# Sequence changes in a nanobody against a RelE/ParE-family toxin

The target was a type II toxin-antitoxin system RelE/ParE family toxin from *Brevundimonas* sp.; the binder was a nanobody, and both chains are numbered sequentially from their first residue.

Target sequence: MNRAVVYTLAAERDLLAIYRFIARDKPDAALAYVTDIREKLESLAEFPMMGRAVGKARLWPVQPNALAKYRVLQREVEIIRIVYAGQGL

Starting nanobody sequence: QVQLVESGGGLVQAGGSLRLSCAASGYTRNFRKPGWFRQAPGKEREGVAAMNNPTGITLYADSVKGRFTISRDKGKNTVYLQMDSLKPEDTATYYCAAYPIKPIFDIETHWGQGTQVTVSS

Co-folded model of the target and the binder:
């Protein structure tokens, strides 16, 4: 069965910040962008070893300009950060 | 202990196709979630495609989605990677991997020796 996807407080704040930044001009696009990130991370939890290992964490591209940093736990994939480059910020 | 042998690599022009095979032998209980990874010179190994054998669910890296297809031979311990519309950026050594029954850590991931794919422009 798939591991549960859980977000740290920092990762939830990262998502909110990304949403708010895009939504200043394009609220529907902001919602779609963040929704797509969450959906991709649910799919990643089925195959948590696909991300590039960096120490005890892993990195996985979730958008052309966003990377998810996560770690694999016994019953969870914990999303630690979502790093946004912000093209068109 | 599972043993994995990749085959099917070669030299191909951009736009061409190759089909990689991964034959598993030995203790194949760990061949539940096979995957393909690749490593270009000077780069980190990256995941390309993976499959849950029992469910058929797949995941692809965005860079290969729509061009590569992972599949399996039902009844045999063989997994394939069909690679279409190949680009020079796909040039790498391709590895198949088998995850253990408990894929908590990648230290139990089993790797093959790799097969070279070279895409000329």
């Amino acid at each position: 069965m798939n591991r549960a996807v859980v977000y740290t407080l920092a990762a939830e704040r990262d998502l909110l910040a990304i949403y708010r930044f895009i939504a200043r001009d394009k609220p529907d696009a902001a919602l779609a962008y963040v929704t797509d990130i969450r959906e991709k991370l649910e799919s990643l939890a089925e195959f948590p070893m696909m991300g590039r290992a960096v120490g005890k964490a892993r990195l996985w591209p979730v958008q052309p300009n966003a990377l998810a940093k996560y770690r694999v736990l016994q019953r969870e994939v914990e999303i630690i950060r979502i790093v946004y480059a912000g093209q068109g910020l | 202990q599972v043993q994995l042998v990749e085959s099917g690599g070669g030299l191909v022009q951009a736009g061409g196709s190759l089909r990689l095979s991964c034959a598993a032998s030995g203790y194949t209980r760990n061949f539940r979630k096979p995957g393909w990874f690749r490593q270009a010179p000077g780069k980190e190994r990256e995941g390309v495609a993976a499959m849950n054998n029992p469910t058929g669910i797949t995941l692809y890296a965005d860079s290969v989605k729509g061009r590569f297809t992972i599949s399996r031979d039902k009844g045999k311990n063989t997994v394939y990677l069909q690679m279409d519309s190949l680009k020079p950026e796909d040039t790498a050594t391709y590895y198949c991997a088998a995850y253990p029954i408990k894929p908590i850590f990648d230290i139990e991931t089993h790797w093959g020796q790799g097969t070279q794919v070279t895409v000329s422009s």

Every structure and every effect on binding described here was computed from models, and none has been tested at the bench.

## 1. I104D

The first step changed one residue in CDR3, the longest of the nanobody's binding loops. Ile104 sat near the edge of the modelled interface, with only a faint contact to the target's Gln74. The change replaced its greasy side chain with a short, negatively charged one.

The change was expected to help, and I104D became the current lead. Asp104 itself made no steady contact with the target. The one visible gain was nearby, where the binder's Ile107 now rested against the target's Val72. The contacts therefore explain little of the improvement.

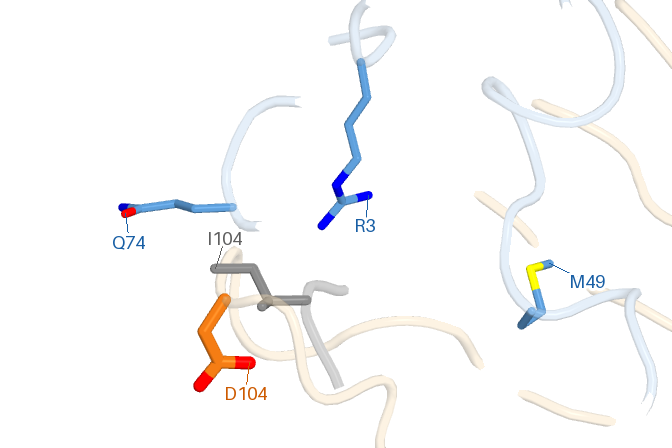
Close-up of I104D, with the old side chain in gray, the new one in orange and the target's Arg3, Met49 and Gln74 in blue. These views use one predicted model apiece and draw its polar contacts as dashes; the discussion ignores those that don't recur across predictions.

## 2. K33G, Y99V, D104E and I107L

Four changes were made together. In CDR1, Lys33 paired its positive charge with the target's Glu46 and also hydrogen-bonded to that residue's backbone; K33G removed the whole side chain. In CDR3, Tyr99 hydrogen-bonded to the target's Arg3 and lay against Met49, and Y99V left a small aliphatic group. D104E lengthened an acid that had no steady contact, while I107L swapped one aliphatic for another beside Met49 and Val72.

Predicted binding was sharply reduced, so the current lead stayed as it was. The model no longer placed the nanobody reliably, and no new contacts can be read. A likely contributor is the loss of the lysine's charge opposite Glu46, though the four changes cannot be separated.

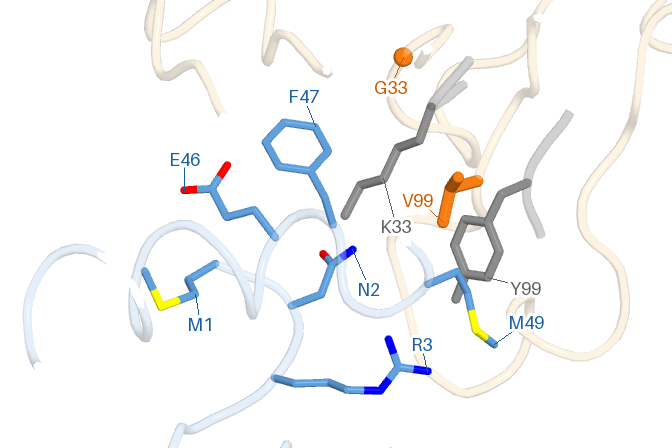
Close-up of Y99V and K33G, with the target's Met1, Asn2, Arg3, Glu46, Phe47 and Met49.

## 3. I57S, T58I, Y99W and I107T

This step changed two neighbors in CDR2 and two residues in CDR3. Ile57 lay against the target's Phe47, and Thr58 only grazed the same residue. Tyr99 held its hydrogen bond to Arg3 and its contact with Met49, and Ile107 touched Met49 and Val72. The changes put a small hydroxyl at 57, an aliphatic at 58, a larger aromatic at 99 and a small polar residue at 107.

By the model, the combination was more likely to bind, and all four changes were carried forward into the new current lead. Ser57 kept its contact with Phe47 and added a hydrogen bond to Glu46. Trp99 stayed on Met49 without the bond to Arg3, Ile58 still only grazed Phe47, and Thr107 had no steady partner. Lys33 lost its salt bridge to Glu46. The new Ser57 bond may have helped, since a hydroxyl suits an acidic partner, but the gain belongs to the group.

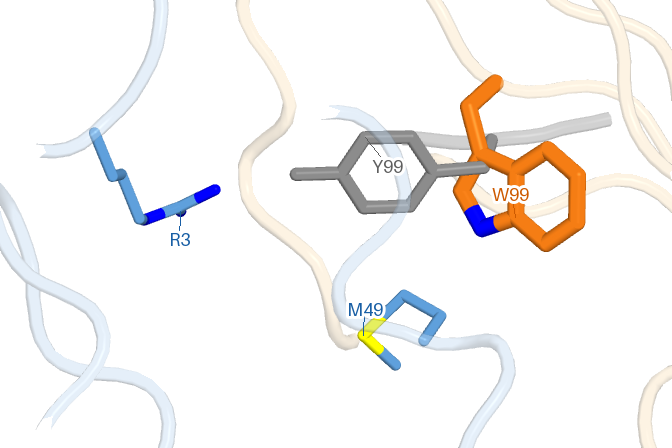
Close-up of Y99W, with the target's Arg3 and Met49.

## 4. M51F, T55I, S57T and P103I

Three of these changes fell in CDR2 and one in CDR3. Met51 brushed the target's Phe47, Thr55 came just within reach of Glu46, and Ser57 hydrogen-bonded to Glu46 while resting on Phe47. Pro103 had a slight contact with Arg3. Most of the replacements were bulkier, and T55I also removed a hydroxyl.

The set was expected to hurt badly, and the current lead was retained. The model gave no dependable placement, so the fate of each contact is unknown. Added bulk at several sites in a close-fitting region is one possible cause. S57T kept a hydroxyl, so a simple loss of polarity at 57 does not explain the result.

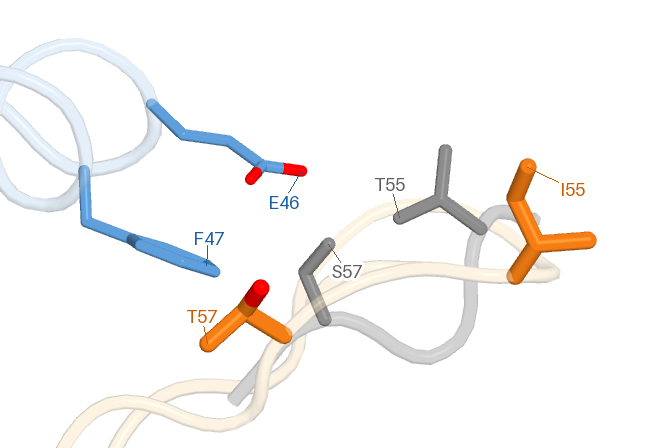
Close-up of S57T and T55I, with the variant laid onto the earlier design's pose and the target's Glu46 and Phe47 shown.

## 5. K33I

Here Lys33 was changed alone. In the current lead, its side chain hydrogen-bonded to the backbone of the target's Glu46 and lay along Phe47. Isoleucine could still offer a greasy surface to Phe47, but it has neither a positive charge nor a hydrogen-bonding group.

Even as a single change, K33I brought a large predicted loss, and the lysine was kept. The nanobody's position became uncertain in the model, leaving no contacts to compare. The likely reason is that greasy contact with Phe47 could not replace the lysine's polar, charged end beside Glu46.

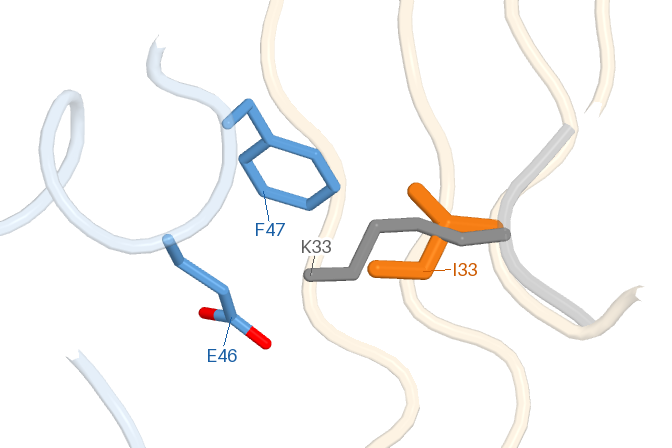
Close-up of K33I, with the variant laid onto the earlier design's pose and the target's Glu46 and Phe47 shown.

## 6. R32Y, S57I, K102G and F105Y

Arg32 in CDR1 and Lys102 in CDR3 had no steady contact with the target. Ser57 hydrogen-bonded to Glu46 and touched Phe47, and Phe105 in CDR3 lay against Met49. The changes removed two positive charges, returned position 57 to the isoleucine of the starting design and added a hydroxyl to the aromatic ring at 105.

Predicted binding was much reduced, and none of the four changes was kept. This time the model did show an interface. Ile57 held on to Phe47 but lost the bond to Glu46, while Tyr105 left Met49 for a marginal contact with Arg3. Tyr32 and Gly102 touched nothing steadily. Lys33 regained its salt bridge to Glu46, which evidently did not compensate. The lost contacts at 57 and 105 fit the result, without showing which mattered more.

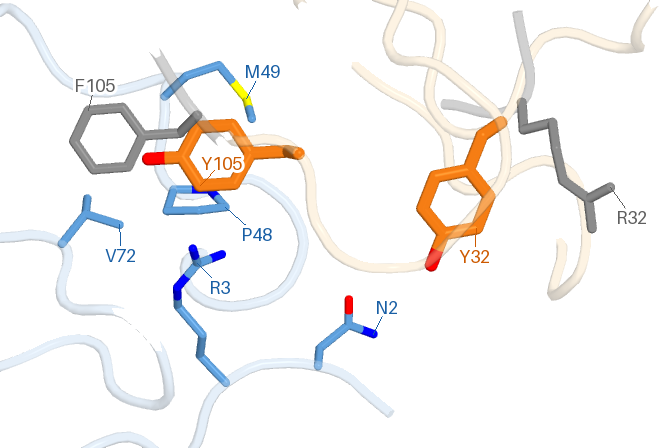
Close-up of F105Y and R32Y, with the old binder laid onto the new pose and the target's Asn2, Arg3, Pro48, Met49 and Val72 shown.

## 7. P34M and P54S

Both changes replaced prolines, one in CDR1 and one in CDR2. Neither Pro34 nor Pro54 had a steady contact with the target. Methionine brought a flexible, greasy side chain to 34, and serine a small polar one to 54.

The pair was expected to help, and the current lead now carried Met34 and Ser54. Neither new residue touched the target. Elsewhere, the binder's Asp106 formed a salt bridge with Arg3, while the framework residue Phe37 lost its contact with Met49. Because proline restricts the backbone, its removal may have let the loops settle differently, but the contacts do not establish this.

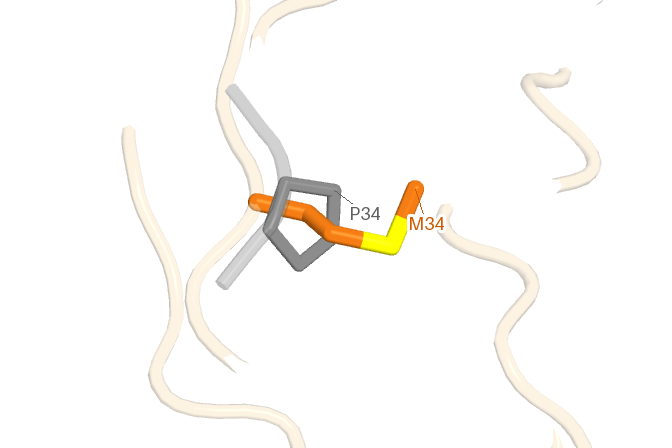
Close-up of P34M, where no target residue is close enough to be drawn.

## 8. N52D

Asn52 in CDR2 hydrogen-bonded to the target's Glu46 and rested on Phe47. The change to aspartate kept nearly the same size and shape but introduced a negative charge facing an acidic residue.

Predicted binding was essentially unchanged, and Asn52 stayed in the current lead. Asp52 still touched Phe47 but no longer bonded to Glu46, as might be expected between two negative charges. The salt bridge between Asp106 and Arg3 also disappeared. That neither loss lowered the prediction suggests that the model did not depend heavily on either contact.

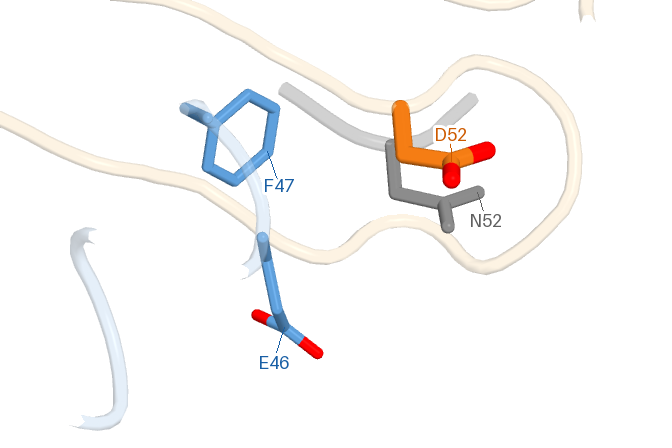
Close-up of N52D, with the target's Glu46 and Phe47.

## 9. M51N

Met51, next door in CDR2, had only a glancing contact with the target's Phe47. Asparagine exchanged its long, greasy side chain for a shorter polar one.

The model saw no real difference, and Met51 was retained. Asn51 grazed Phe47 much as methionine had, and the binder's Thr55 gained a hydrogen bond to Glu46. A position with so little contact would be expected to tolerate a change in polarity.

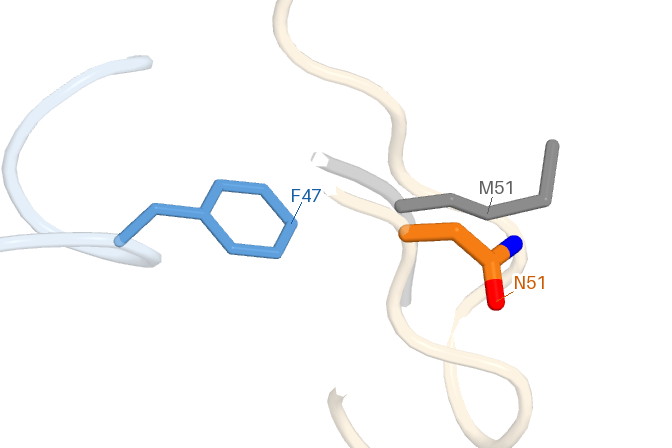
Close-up of M51N, with the target's Phe47.

## 10. I58L and L59D

These neighboring changes were at the end of CDR2. Ile58 made only slight contact with Phe47. Leu59, by contrast, was buried among the target's Ser43, Leu44, Phe47, Met50 and Trp60. I58L was a mild exchange between aliphatics, while L59D put a charge into largely greasy surroundings.

The pair was much less likely to bind, by the model, and the current lead did not change. No trustworthy interface was predicted. The charge at 59 is the likelier cause, since aspartate is poorly suited to a greasy pocket, but neither change was tested alone.

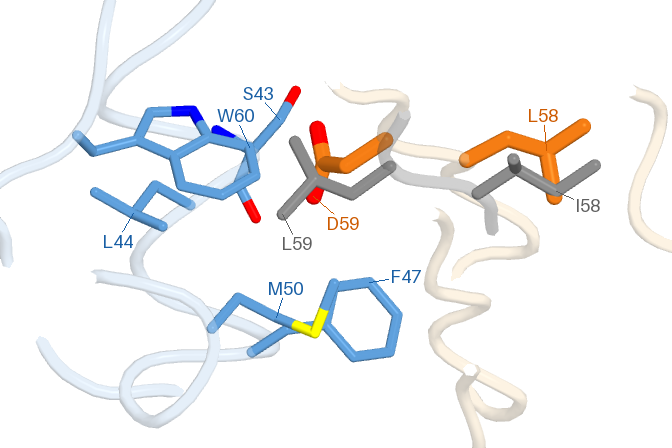
Close-up of L59D and I58L, with the variant laid onto the earlier design's pose and the target's Ser43, Leu44, Phe47, Met50 and Trp60 shown.

## 11. P103V

Pro103 in CDR3 lay against the target's Met1, and its backbone hydrogen-bonded to Arg3. Valine is also small and greasy, but it lacks proline's ring.

The change left predicted binding about where it was, and Pro103 was kept. Val103 had no steady contact with the target, so both earlier interactions were gone. Their loss without a penalty suggests that, in this version of the interface, they contributed little.

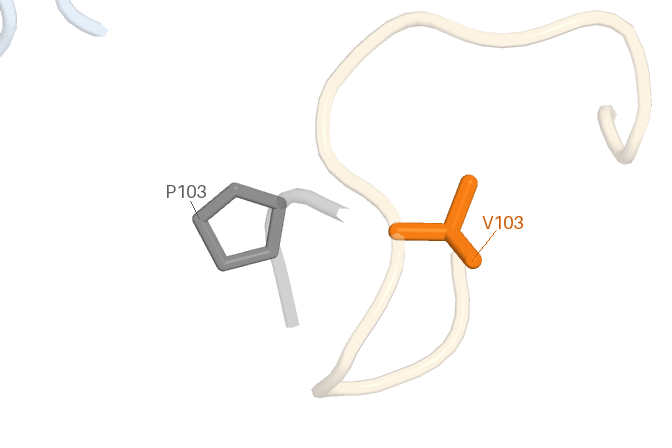
Close-up of P103V, with the old binder laid onto the new pose and no target residue close enough to be drawn.

## 12. K33S and L59V

This step paired two well-connected positions. Lys33 bonded to the backbone of Glu46 and lay along Phe47; serine was shorter and uncharged. Leu59 filled the space among Ser43, Leu44, Phe47, Met50 and Trp60; valine was still greasy but smaller.

A large predicted loss followed, and both original residues stayed. Ser33 had only a weak contact with Phe47, and Val59 reached Phe47 and Met50 but not the other three residues. Asn52 gained a contact with Glu46. Both replacements were probably too short to make the original contacts, but their separate costs are unknown.

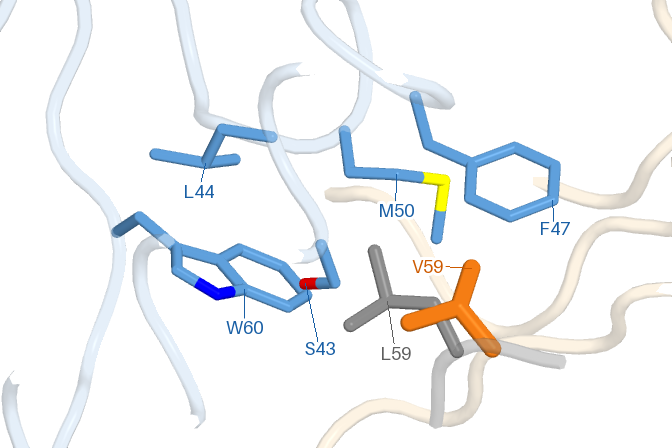
Close-up of L59V, with the target's Ser43, Leu44, Phe47, Met50 and Trp60.

## 13. K33Y, W99Y, D106W and T107D

Lys33 had its usual contacts with Glu46 and Phe47. In CDR3, Trp99 and Thr107 both lay against Met49, and Asp106 formed a salt bridge with Arg3. The changes put aromatics at 33 and 106, returned 99 to tyrosine and placed an acid at 107.

The combination was expected to hurt severely, so the current lead stood. Trp106 spread across Arg3, Pro48, Met49 and Val72, Tyr33 kept Phe47 and Tyr99 kept Met49, but Asp107 had no steady contact. Broad new aromatic contact did not rescue the design. The lost polar contacts of Lys33 and Asp106 offer a plausible reason, though not a proven one.

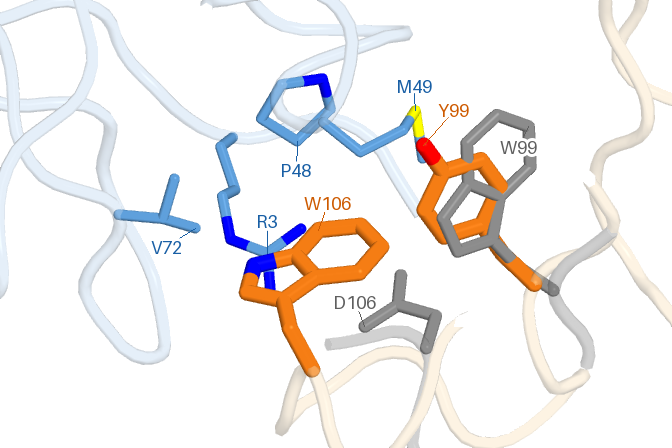
Close-up of D106W and W99Y, with the old binder laid onto the new pose and the target's Arg3, Pro48, Met49 and Val72 shown.

## 14. A50M, W99Y, D104N and T107I

Ala50 in CDR2 fitted against the target's Phe47 and Met50. Trp99 and Thr107 rested on Met49, and Asp104 had a slight contact with Gln74. A50M added considerable bulk, W99Y and T107I restored residues of the starting design, and D104N removed a charge.

Predicted binding fell steeply, and none of the changes was adopted. The model lost its clear view of the interface, so the individual effects are hidden. Extra bulk at 50 could have disturbed a close fit, but this combination could not show that.

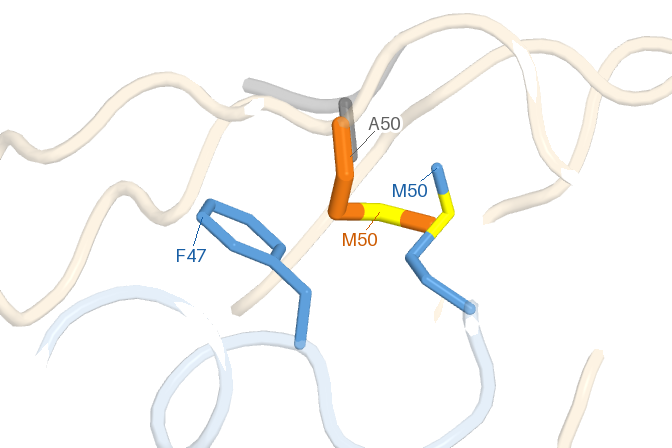
Close-up of A50M, with the variant laid onto the earlier design's pose and the target's Phe47 and Met50 shown.

## 15. S57T, L59F, W99I and D106E

Ser57 hydrogen-bonded to Glu46, Leu59 sat in its pocket, Trp99 lay on Met49 and Asp106 paired with Arg3. The replacements kept the general chemistry at three positions: a hydroxyl at 57, a greasy group at 59 and an acid at 106. At 99, an aliphatic replaced the aromatic.

Even so, the design was far less likely to bind, by the model, and the current lead was preserved. Its predicted placement was unreliable. Similar chemistry was evidently not enough; changes in size and shape may have mattered, but no single one can be blamed.

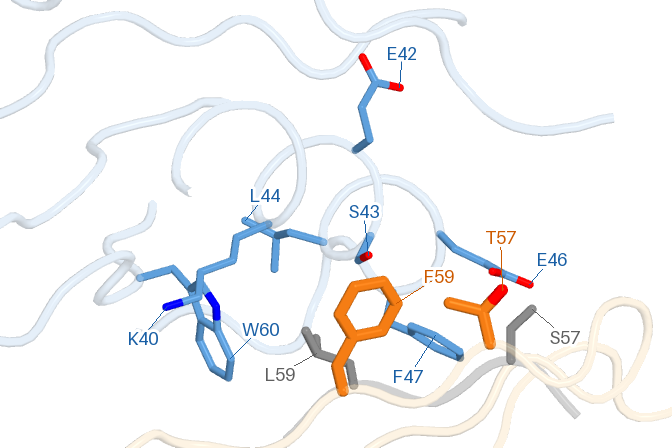
Close-up of L59F and S57T, with the variant laid onto the earlier design's pose and the target's Lys40, Glu42, Ser43, Leu44, Glu46, Phe47 and Trp60 shown.

## 16. D104L

Position 104 was changed alone once more. Asp104 had only a marginal contact with the target's Gln74. Leucine replaced its charge with a larger, greasy side chain.

A predicted gain followed, and D104L entered the current lead. Leu104 now lay against Val72, Leu73 and Gln74. Around it, Lys102 reached Arg3, Pro103 touched Met49, and Asp106 moved its salt bridge from Arg3 to Arg58. The likely reason is that leucine offered the greasy Val72 and Leu73 a better partner than aspartate had.

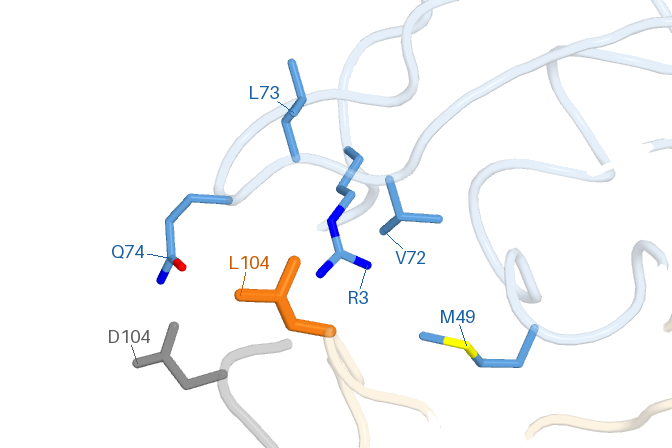
Close-up of D104L, with the old binder laid onto the new pose and the target's Arg3, Met49, Val72, Leu73 and Gln74 shown.

## 17. S57V, I58K, L104F and F105N

Ser57 held its hydrogen bond to Glu46, Ile58 grazed Phe47, Leu104 covered Val72, Leu73 and Gln74, and Phe105 made a slight contact with Met49. The changes removed the hydroxyl at 57, added a positive charge at 58, put an aromatic at 104 and made 105 polar.

Predicted binding was plainly reduced, and the current lead remained in place. Val57 touched Glu46 and Phe47 without the hydrogen bond, Lys58 still only grazed Phe47, Phe104 shifted to Arg75, and Asn105 had no steady contact. Asp106 returned to Arg3, while Lys102 and Pro103 lost their contacts. The loss of leucine's greasy partners at 104 may have contributed, within a group that cannot be separated.

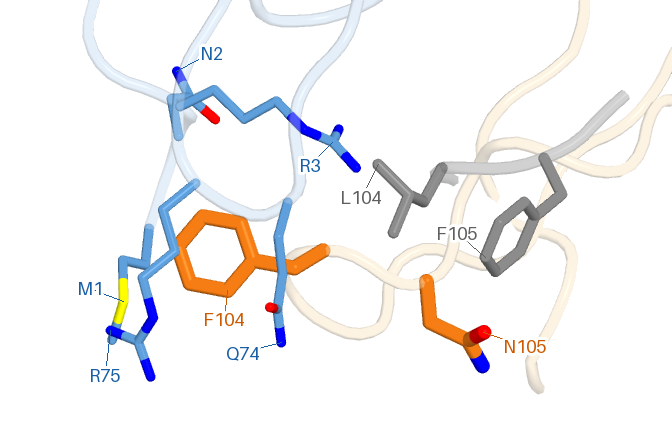
Close-up of L104F and F105N, with the old binder laid onto the new pose and the target's Met1, Asn2, Arg3, Gln74 and Arg75 shown.

## 18. A50M

Ala50 was now changed by itself. Its small side chain still lay against Phe47 and Met50, and methionine was again the replacement, longer and bulkier but also greasy.

The single change was expected to hurt badly, and Ala50 was kept. The model offered no reliable interface to inspect. Because both side chains are greasy, size is the more likely problem than polarity.

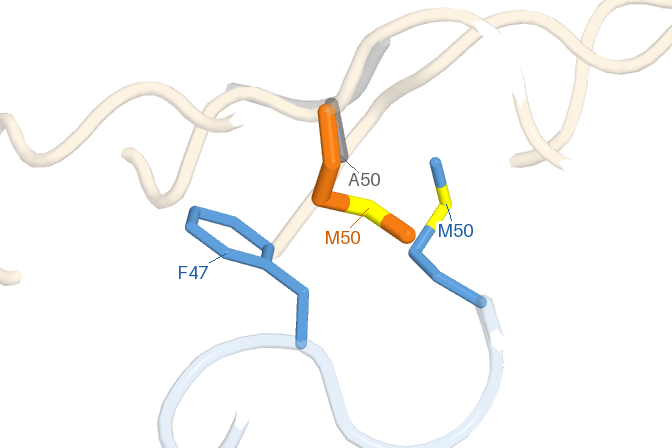
Close-up of A50M, with the variant laid onto the earlier design's pose and the target's Phe47 and Met50 shown.

## The best design

The best design was the lead set at step 16. It differed from the start by P34M, P54S, I57S, T58I, Y99W, I104L and I107T, and was predicted to bind far better.

Final nanobody sequence: QVQLVESGGGLVQAGGSLRLSCAASGYTRNFRKMGWFRQAPGKEREGVAAMNNSTGSILYADSVKGRFTISRDKGKNTVYLQMDSLKPEDTATYYCAAWPIKPLFDTETHWGQGTQVTVSS

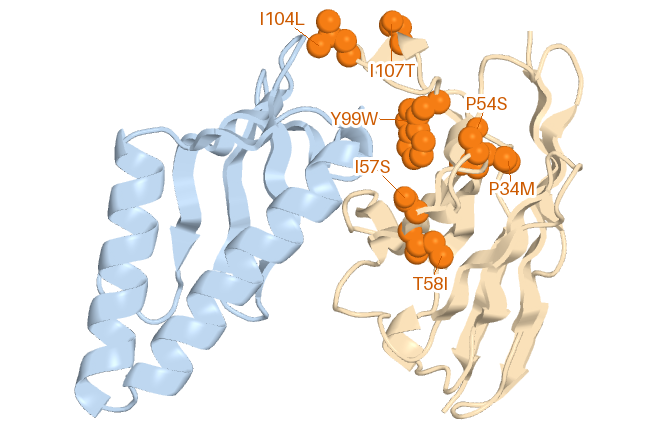
The whole final complex, with the target in pale blue, the binder in pale orange and the side chains that differ from the start as orange spheres.

## What this target wants from a binder

The predictions favor a binder that meets the target's Glu46 with polar or positive groups and covers the greasy surface around it. Lys33 was the clearest case. Isoleucine alone was costly there, and glycine, serine and tyrosine all appeared in losing combinations. A long, positively charged side chain is the safest choice.

Position 50 favored a small residue, since methionine alone caused a large predicted loss. Position 59 appeared to want leucine, which filled the pocket formed by Leu44, Phe47, Met50 and Trp60. Aspartate, valine and phenylalanine all accompanied losses there, but never alone. Serine at 57 could bond to Glu46; its arrival and its replacements were likewise tested only in groups.

In CDR3, a broad aromatic at 99 suited Met49, although the advantage of tryptophan over tyrosine was not isolated. At 104, leucine beat aspartate directly and reached Val72 and Leu73. Aspartate had earlier beaten isoleucine in a different background, so greasiness alone is not the rule. An acid at 106 could pair with Arg3 or Arg58, but its value remains uncertain.

Asn52, Met51 and Pro103 each tolerated the one replacement tried alone, so they may offer some freedom. The P34M and P54S pair helped without touching the target, a reminder that contacts do not explain everything. Above all, the predictions advise against removing the charge at 33 or adding bulk at 50, and they urge caution about placing a charge at 59.